Biochemist: The surface this binder covers, on a PadR N-terminal domain-containing transcription regulator from Pseudonocardia, is an arginine-rich stretch of helices and loops with exposed aromatic and proline rings.

The target's sequence is: MSGGDSSLTLTEGAVLGLLVRRPRHGFALAREFDPGQRIGRVLTVRRPLVYRALNNLEARGLVVSGEPESTPLGPSRSPKQVTVAGRVALDDWLATPVRHVRHVRLELLLKLALLDDLGRSVRPLLEAQRDALAPVHRALTEPRPPESGFDALLGIWRTETTSAVMRFLDEAVRLYCDRPSELR

The starting design, a 72-residue minibinder, is: DDLERRIERFAADIFGNDPNLQEAFLEFARRAIASGADRLLRLRGNFRDDDSFADRFLDKLMREFEDFMERQ

Folding the sequences together gives this model.
Amino acid sequence: MSGGDSSLTLTEGAVLGLLVRRPRHGFALAREFDPGQRIGRVLTVRRPLVYRALNNLEARGLVVSGEPESTPLGPSRSPKQVTVAGRVALDDWLATPVRHVRHVRLELLLKLALLDDLGRSVRPLLEAQRDALAPVHRALTEPRPPESGFDALLGIWRTETTSAVMRFLDEAVRLYCDRPSELR
Amino acid sequence: DDLERRIERFAADIFGNDPNLQEAFLEFARRAIASGADRLLRLRGNFRDDDSFADRFLDKLMREFEDFMERQ
């Protein structure tokens, strides 16, 4: 049920998180995706796709337009606001670990950046992610019959990338969550 | 005219949920074309075809429009 129709794309999740931080006009929102900005360092999105994500969220009732605001010198414009349904969708999405290692670089880092921007703890997501990938990592470290050709290269790739993600998750918990020590 | 049709479709697609903003973008685009911004970009660029030019012009126009709106 929640799969296709209620899922968020990466851009939709980012848009919701930025709007929960504060309501704003679409053009101000789109600037957050510039390469020098926090979200833009994680997720590369062309400007029109940001506006399309915003429009799609509006069509789904997750975002609404507020009252148009006039300016002395320019046209009126409507700030966008996240609805109750939008906040629920965002909260569920942010709490959900990424299921496949190949999606971790963009989706996990994006969720972490959004949680940090919102002032919310990253620990629950980091721990859920570690738990979700532990079986995959364990399976990759078990002895297996030798493979050849591209399958061998793919096996090396999967093992090395999964191990790297597991090391990141352990380090992130250790450095940000478990070390009340010197710099907290 | 072909560029102008693309600009109109782009504006409807992106700003259609806010008619005042859509019209503001179209007016901004008309002023840019009247000032020769499209011709200048074509002279300074090396474009494979008209589609790649239109994409680049729309990207430029969008950023300039956003800057304009932020200063209002």
């Amino acid at each position: 049920m929640s799969g296709g129709d209620s899922s968020l794309t990466l851009t939709e999740g980012a848009v919701l998180g930025l709007l929960v931080r504060r309501p704003r006009h679409g053009f101000a929102l789109a600037r957050e995706f510039d390469p020098g900005q926090r979200i833009g360092r994680v997720l590369t999105v062309r400007r029109p796709l940001v506006y399309r994500a915003l429009n799609n969220l509006e069509a789904r009732g997750l975002v609404v337009s507020g009252e148009p605001e006039s300016t002395p010198l320019g046209p009126s414009r409507s700030p966008k606001q996240v609805t109750v349904a939008g906040r629920v969708a965002l909260d569920d999405w942010l709490a959900t670990p990424v299921r496949h290692v190949r999606h971790v670089r963009l989706e996990l880092l994006l969720k972490l950046a959004l949680l940090d921007d919102l002032g919310r703890s990253v620990r629950p997501l980091l721990e859920a992610q570690r738990d979700a990938l532990a079986p995959v990592h364990r399976a990759l470290t078990e002895p297996r019959p030798p493979e050849s050709g591209f399958d061998a290269l793919l096996g090396i790739w999967r093992t090395e990338t999964t191990s790297a993600v597991m090391r990141f998750l352990d380090e992130a918990v250790r450095l940000y969550c478990d070390r009340p020590s010197e710099l907290r | 005219d072909d560029l102008e049709r693309r600009i109109e479709r782009f504006a409807a697609d992106i700003f259609g949920n806010d008619p005042n903003l859509q019209e503001a973008f179209l007016e901004f685009a008309r002023r840019a074309i009247a000032s020769g911004a499209d011709r200048l970009l074509r002279l300074r660029g090396n474009f494979r075809d008209d589609d790649s030019f239109a994409d680049r012009f729309l990207d430029k126009l969008m950023r300039e429009f956003e800057d304009f709106m932020e200063r209002q």

Structural biologist: The binder meets that surface mainly with its first and fourth helices, helped by the second. Every structure and binding effect here comes from computational prediction, not measurement.

Biochemist: Can you tell me whether the first trial, the binder mutation A24F, damages the interface?

Structural biologist: No, it is predicted to benefit binding. In the binder's second helix, Ala24 touches only the target's Pro75, whereas phenylalanine also reaches Gly74. A broad ring probably covers this glycine-proline loop better than a methyl group, though contacts shift elsewhere too. This design becomes the current lead.

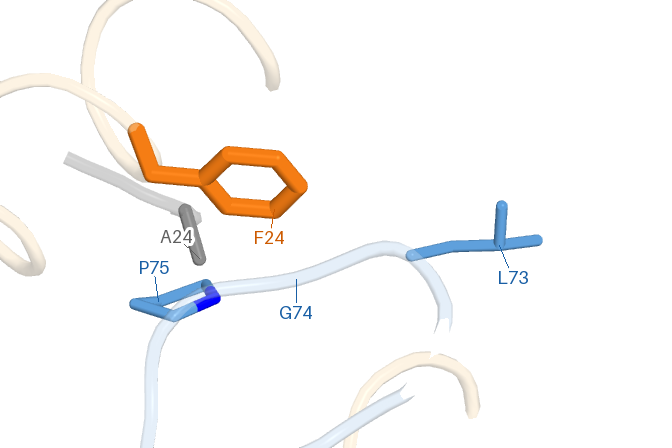
A24F beside the target's Leu73, Gly74 and Pro75, with the old side chain gray, the new one orange and target residues blue. The close-ups each come from a single predicted structure, whose polar contacts are dashed; a bond that most other predictions lack is treated as absent in the text.

Biochemist: Suppose we introduce R56K and E66K together. What happens to binding?

Structural biologist: Predicted binding falls sharply, with no reliable pose. Both sit in the binder's fourth helix. Arg56 has no steady target contact, but Glu66 forms a salt bridge with the target's Arg47 and a hydrogen bond with its Tyr51. I suspect the positive lysine facing Arg47, although this trial cannot separate the mutations. The current lead stays.

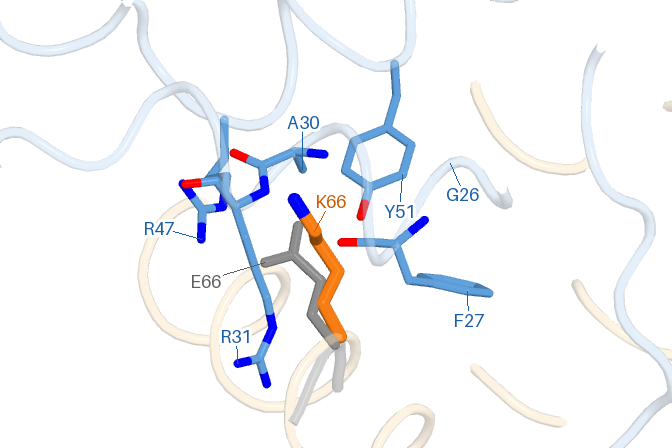
E66K, laid onto the earlier design's pose, near the target's Phe27, Arg31, Arg47 and Tyr51.

Biochemist: Is complex formation favored or disfavored by N20Q?

Structural biologist: Neither, as modelled. In the current lead, Asn20 of the second helix only grazes the target's Pro75, and the longer glutamine does the same. The extra reach finds no new partner, and the mutation is not kept.

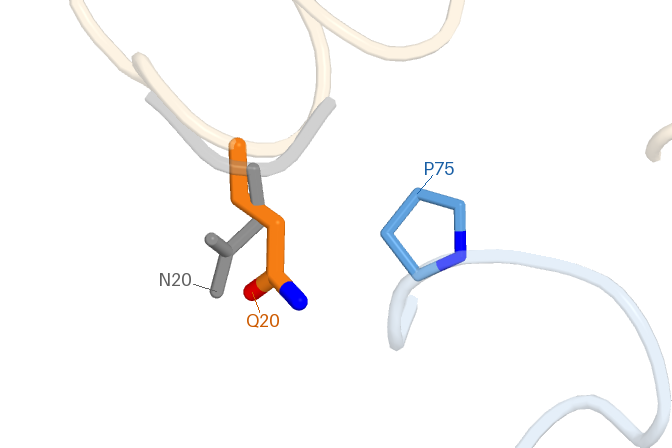
N20Q beside the target's Pro75.

Biochemist: Does F10H damage the interface?

Structural biologist: No, binding is expected to hold. Phe10, in the binder's first helix, rests against the target's Pro48, and so does histidine. A smaller, more polar ring seems adequate here, but brings no advantage, so phenylalanine stays.

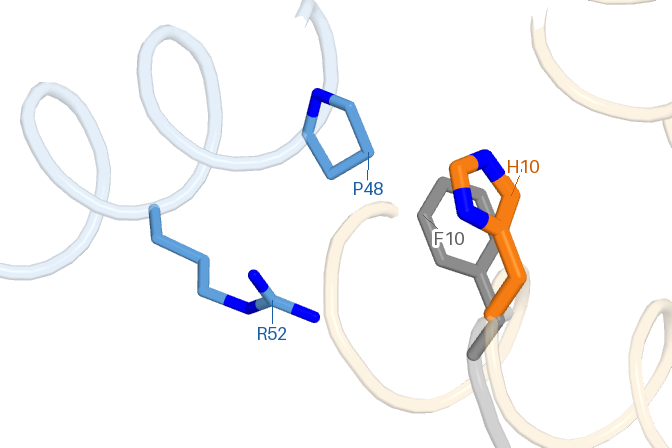
F10H near the target's Pro48 and Arg52.

Biochemist: What happens to binding with M62L?

Structural biologist: Predicted binding increases. Met62, in the fourth helix, contacts only the target's Tyr51, while leucine touches Arg47, Pro48 and Tyr51. Its branched, nonpolar end probably fits more snugly among the three. The binder's Asp55 loses a salt bridge to the target's Arg46, but its Phe15 gains contact with Tyr51. M62L joins A24F in the current lead.

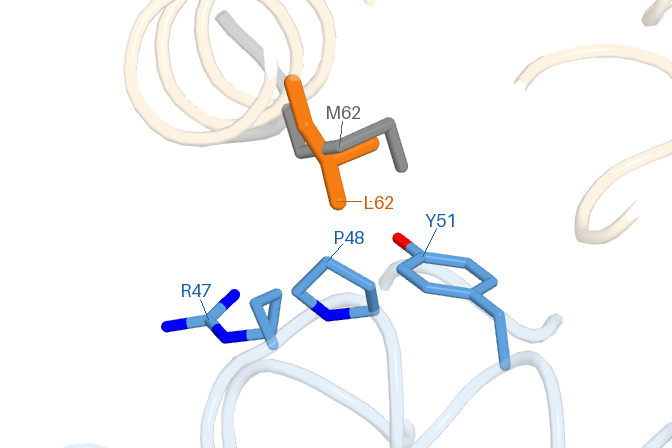
M62L among the target's Arg47, Pro48 and Tyr51.

Biochemist: Is the complex favored or disfavored by N20D?

Structural biologist: Neither; predicted formation is about the same. Like asparagine, aspartate just brushes the target's Pro75, and its charge finds no partner. The neighboring binder residue Leu21 picks up a contact with that proline, but the current lead is unchanged.

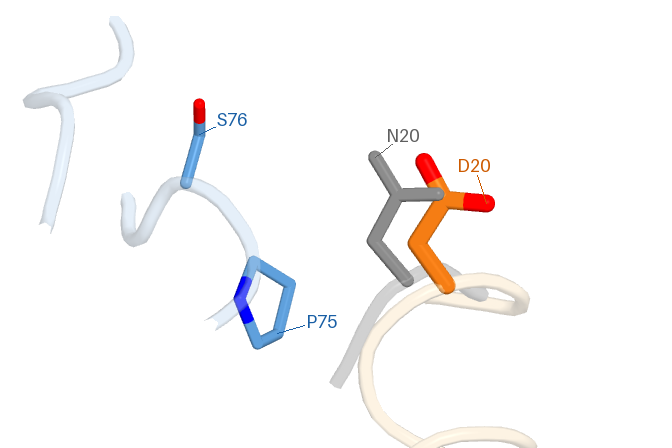
N20D near the target's Pro75 and Ser76.

Biochemist: Would E66M harm the interface?

Structural biologist: Yes, binding is predicted to suffer badly, and no convincing pose emerges. Methionine has roughly glutamate's reach, but cannot form the salt bridge to the target's Arg47 and is a poor hydrogen-bond partner for its Tyr51. Losing the carboxylate appears costly even without reversing the charge. The mutation is dropped.

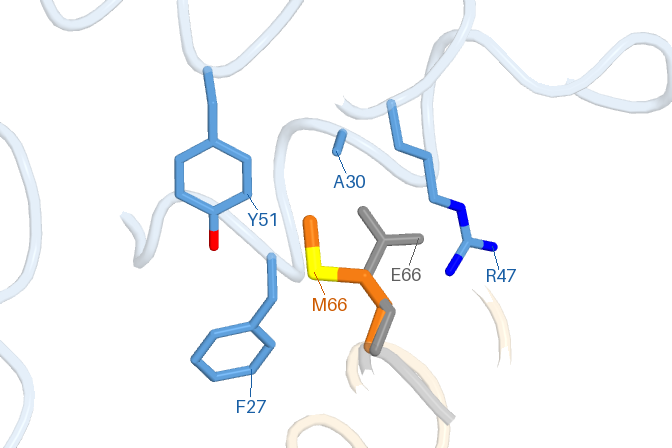
E66M near the target's Phe27, Ala30, Arg47 and Tyr51.

Biochemist: And if we introduce E66L, what does binding do?

Structural biologist: It decreases steeply in the prediction, again without a dependable pose. Leucine could in principle lie against the target's aromatic rings, but offers nothing to Arg47's charge or Tyr51's hydroxyl. Nonpolar bulk apparently cannot replace those interactions, so the current lead keeps Glu66.

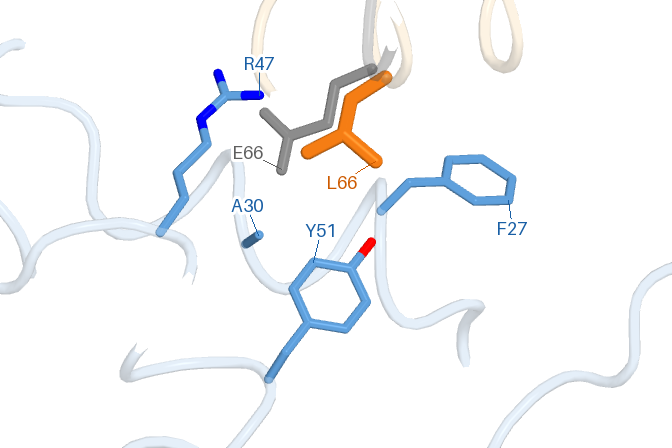
E66L near the target's Phe27, Ala30, Arg47 and Tyr51.

Biochemist: Do I14V and E66D together favor or disfavor the complex?

Structural biologist: They strongly favor it, by prediction. In the first helix, Val14 keeps isoleucine's contacts with the target's Pro48 and Tyr51, and its backbone hydrogen bond to Asn55. Asp66 preserves the salt bridge to Arg47 and the hydrogen bond to Tyr51, and now touches the target's Phe27, which the binder's Phe15, Leu21 and Phe65 no longer contact. The binder's Phe68 also reaches the target's Gly74. Both new side chains are one carbon smaller and may let the helices seat better, but neither can be credited alone. Both enter the current lead.

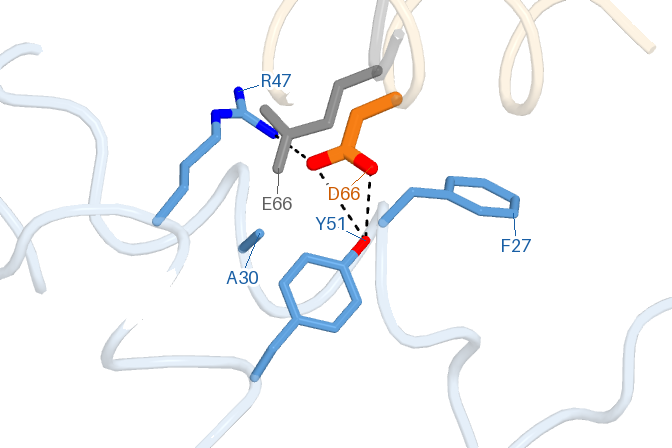
E66D near the target's Phe27, Ala30, Arg47 and Tyr51.

Biochemist: On this current lead, does N20D damage the interface?

Structural biologist: Yes, predicted binding suffers. Asn20 now lightly touches the target's Pro75 and Ser76, while aspartate grazes only Pro75. The binder's Phe68 loses the target's Gly74, though its Gln72 gains the target's Pro72. The same mutation was neutral earlier, so its effect may depend on how the binder sits against this loop. It is not kept.

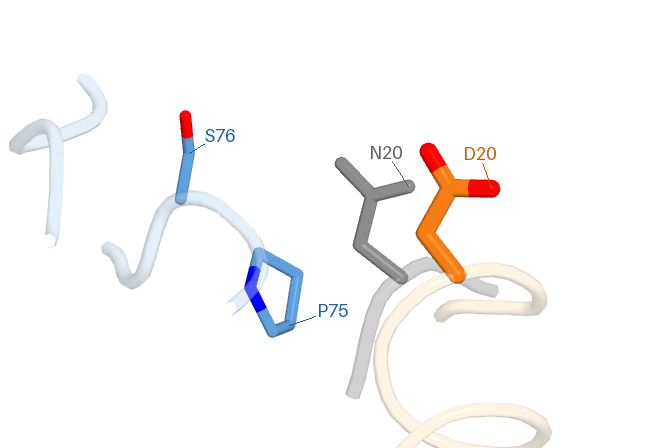
N20D beside the target's Pro75 and Ser76.

Biochemist: What happens when N20D is introduced along with A37N?

Structural biologist: Modelled binding decreases relative to the current lead. Position 37, in the binder's third helix, has no stable target contact with either residue. Asp20 again misses the target's Ser76, the binder's Phe68 loses Leu73 and Gly74, and its Met69 loses Pro75, although its Phe24 gains Leu73. N20D alone already gives a decline, so A37N need not be responsible. Neither is carried forward.

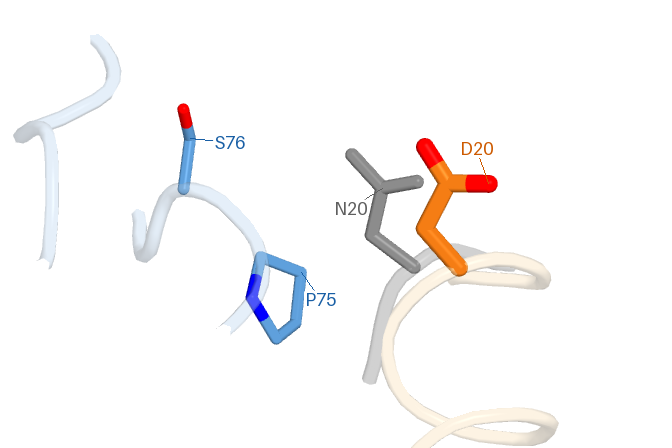
N20D next to the target's Pro75 and Ser76.

Biochemist: Is complex formation favored or disfavored by F10H with D67M?

Structural biologist: Heavily disfavored in the prediction, with no trustworthy pose. The binder's Phe10 lies on the target's Pro48, and Asp67, in the fourth helix, pairs with the target's Arg31. Since F10H was tolerated on an earlier lead, losing that salt bridge is the likelier cause, but D67M is not tested alone. The current lead stands.

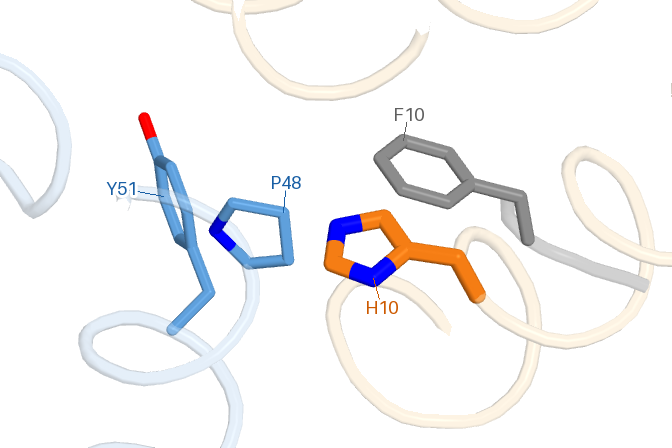
F10H near the target's Pro48 and Tyr51.

Biochemist: Can you tell me whether G45R hurts the interface?

Structural biologist: No, binding is computed to hold. Position 45 lies in a binder loop, where neither glycine nor arginine makes lasting contact with the target. The added charge is presumably too distant to matter, and glycine stays.

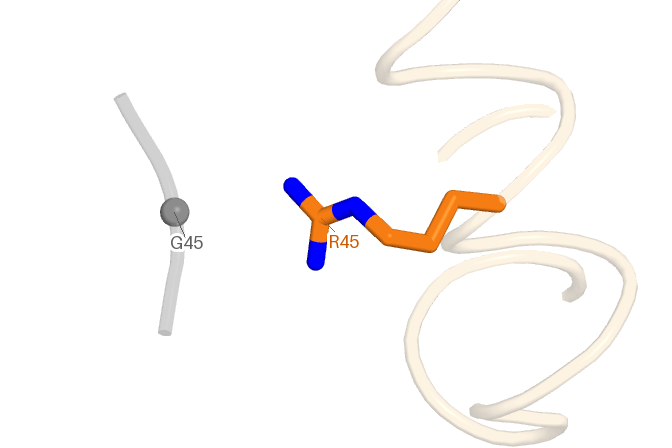
G45R, with the old binder laid onto the new pose and no target residue close enough to draw.

Biochemist: Suppose we introduce D13M. What happens to binding?

Structural biologist: It stays about level in the prediction. Asp13, in the first helix, forms a salt bridge with the target's Arg52. Methionine gives that up, but still lies against Arg52, adds contact with Pro48 and keeps the backbone hydrogen bond to Asn55. The binder's Asn17 loses its hydrogen bond to the target's Glu58. Extra packing may offset the polar losses, and the current lead is retained.

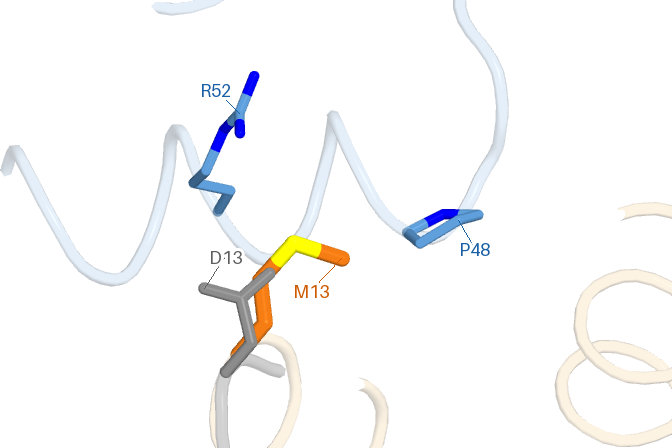
D13M beside the target's Pro48 and Arg52.

Biochemist: Does L62Y favor or disfavor the complex?

Structural biologist: It is predicted to disfavor it severely, leaving no credible pose. The binder's Leu62 nestles among the target's Arg47, Pro48 and Tyr51. That space accepts methionine or leucine, but is probably too tight for tyrosine's rigid ring and hydroxyl. Leucine stays.

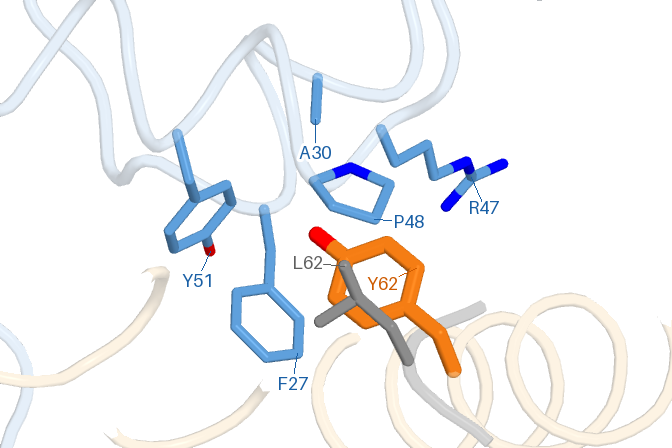
L62Y near the target's Phe27, Ala30, Arg47, Pro48 and Tyr51.

Biochemist: So which design is best overall?

Structural biologist: The one carrying I14V, A24F, M62L and E66D. Its interface is modelled with confidence, and its predicted binding is far better than the starting design's.

Its sequence is: DDLERRIERFAADVFGNDPNLQEFFLEFARRAIASGADRLLRLRGNFRDDDSFADRFLDKLLREFDDFMERQ

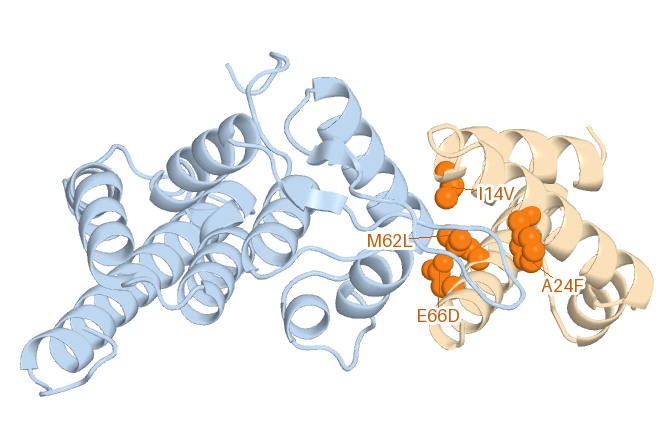
The final complex, with the target pale blue, the binder pale orange and side chains that differ from the start as orange spheres.

Biochemist: What does this target want from a binder?

Structural biologist: Most clearly, the predictions favor a carboxylate at binder position 66, engaging the target's Arg47 and Tyr51; the best design uses aspartate, together with Val14. They also favor a compact nonpolar leucine at 62, against Arg47, Pro48 and Tyr51, and phenylalanine at 24, over the Gly74 and Pro75 loop.

Around these, the binder's Phe10, Val14 and Phe15 cover the target's Pro48 and Tyr51, while its Phe68 and Met69 lie along the loop. The binder's Asp59 pairs with the target's Arg46, and its Asp67 and Glu70 with Arg31. The acid at 67 looks worth keeping, whereas the one at 13 can give way to methionine.

The predictions argue against nonpolar residues at 66, probably a positive charge there too, tyrosine at 62 and, in the best design, aspartate at 20. Changing position 45, away from the interface, offers no predicted gain.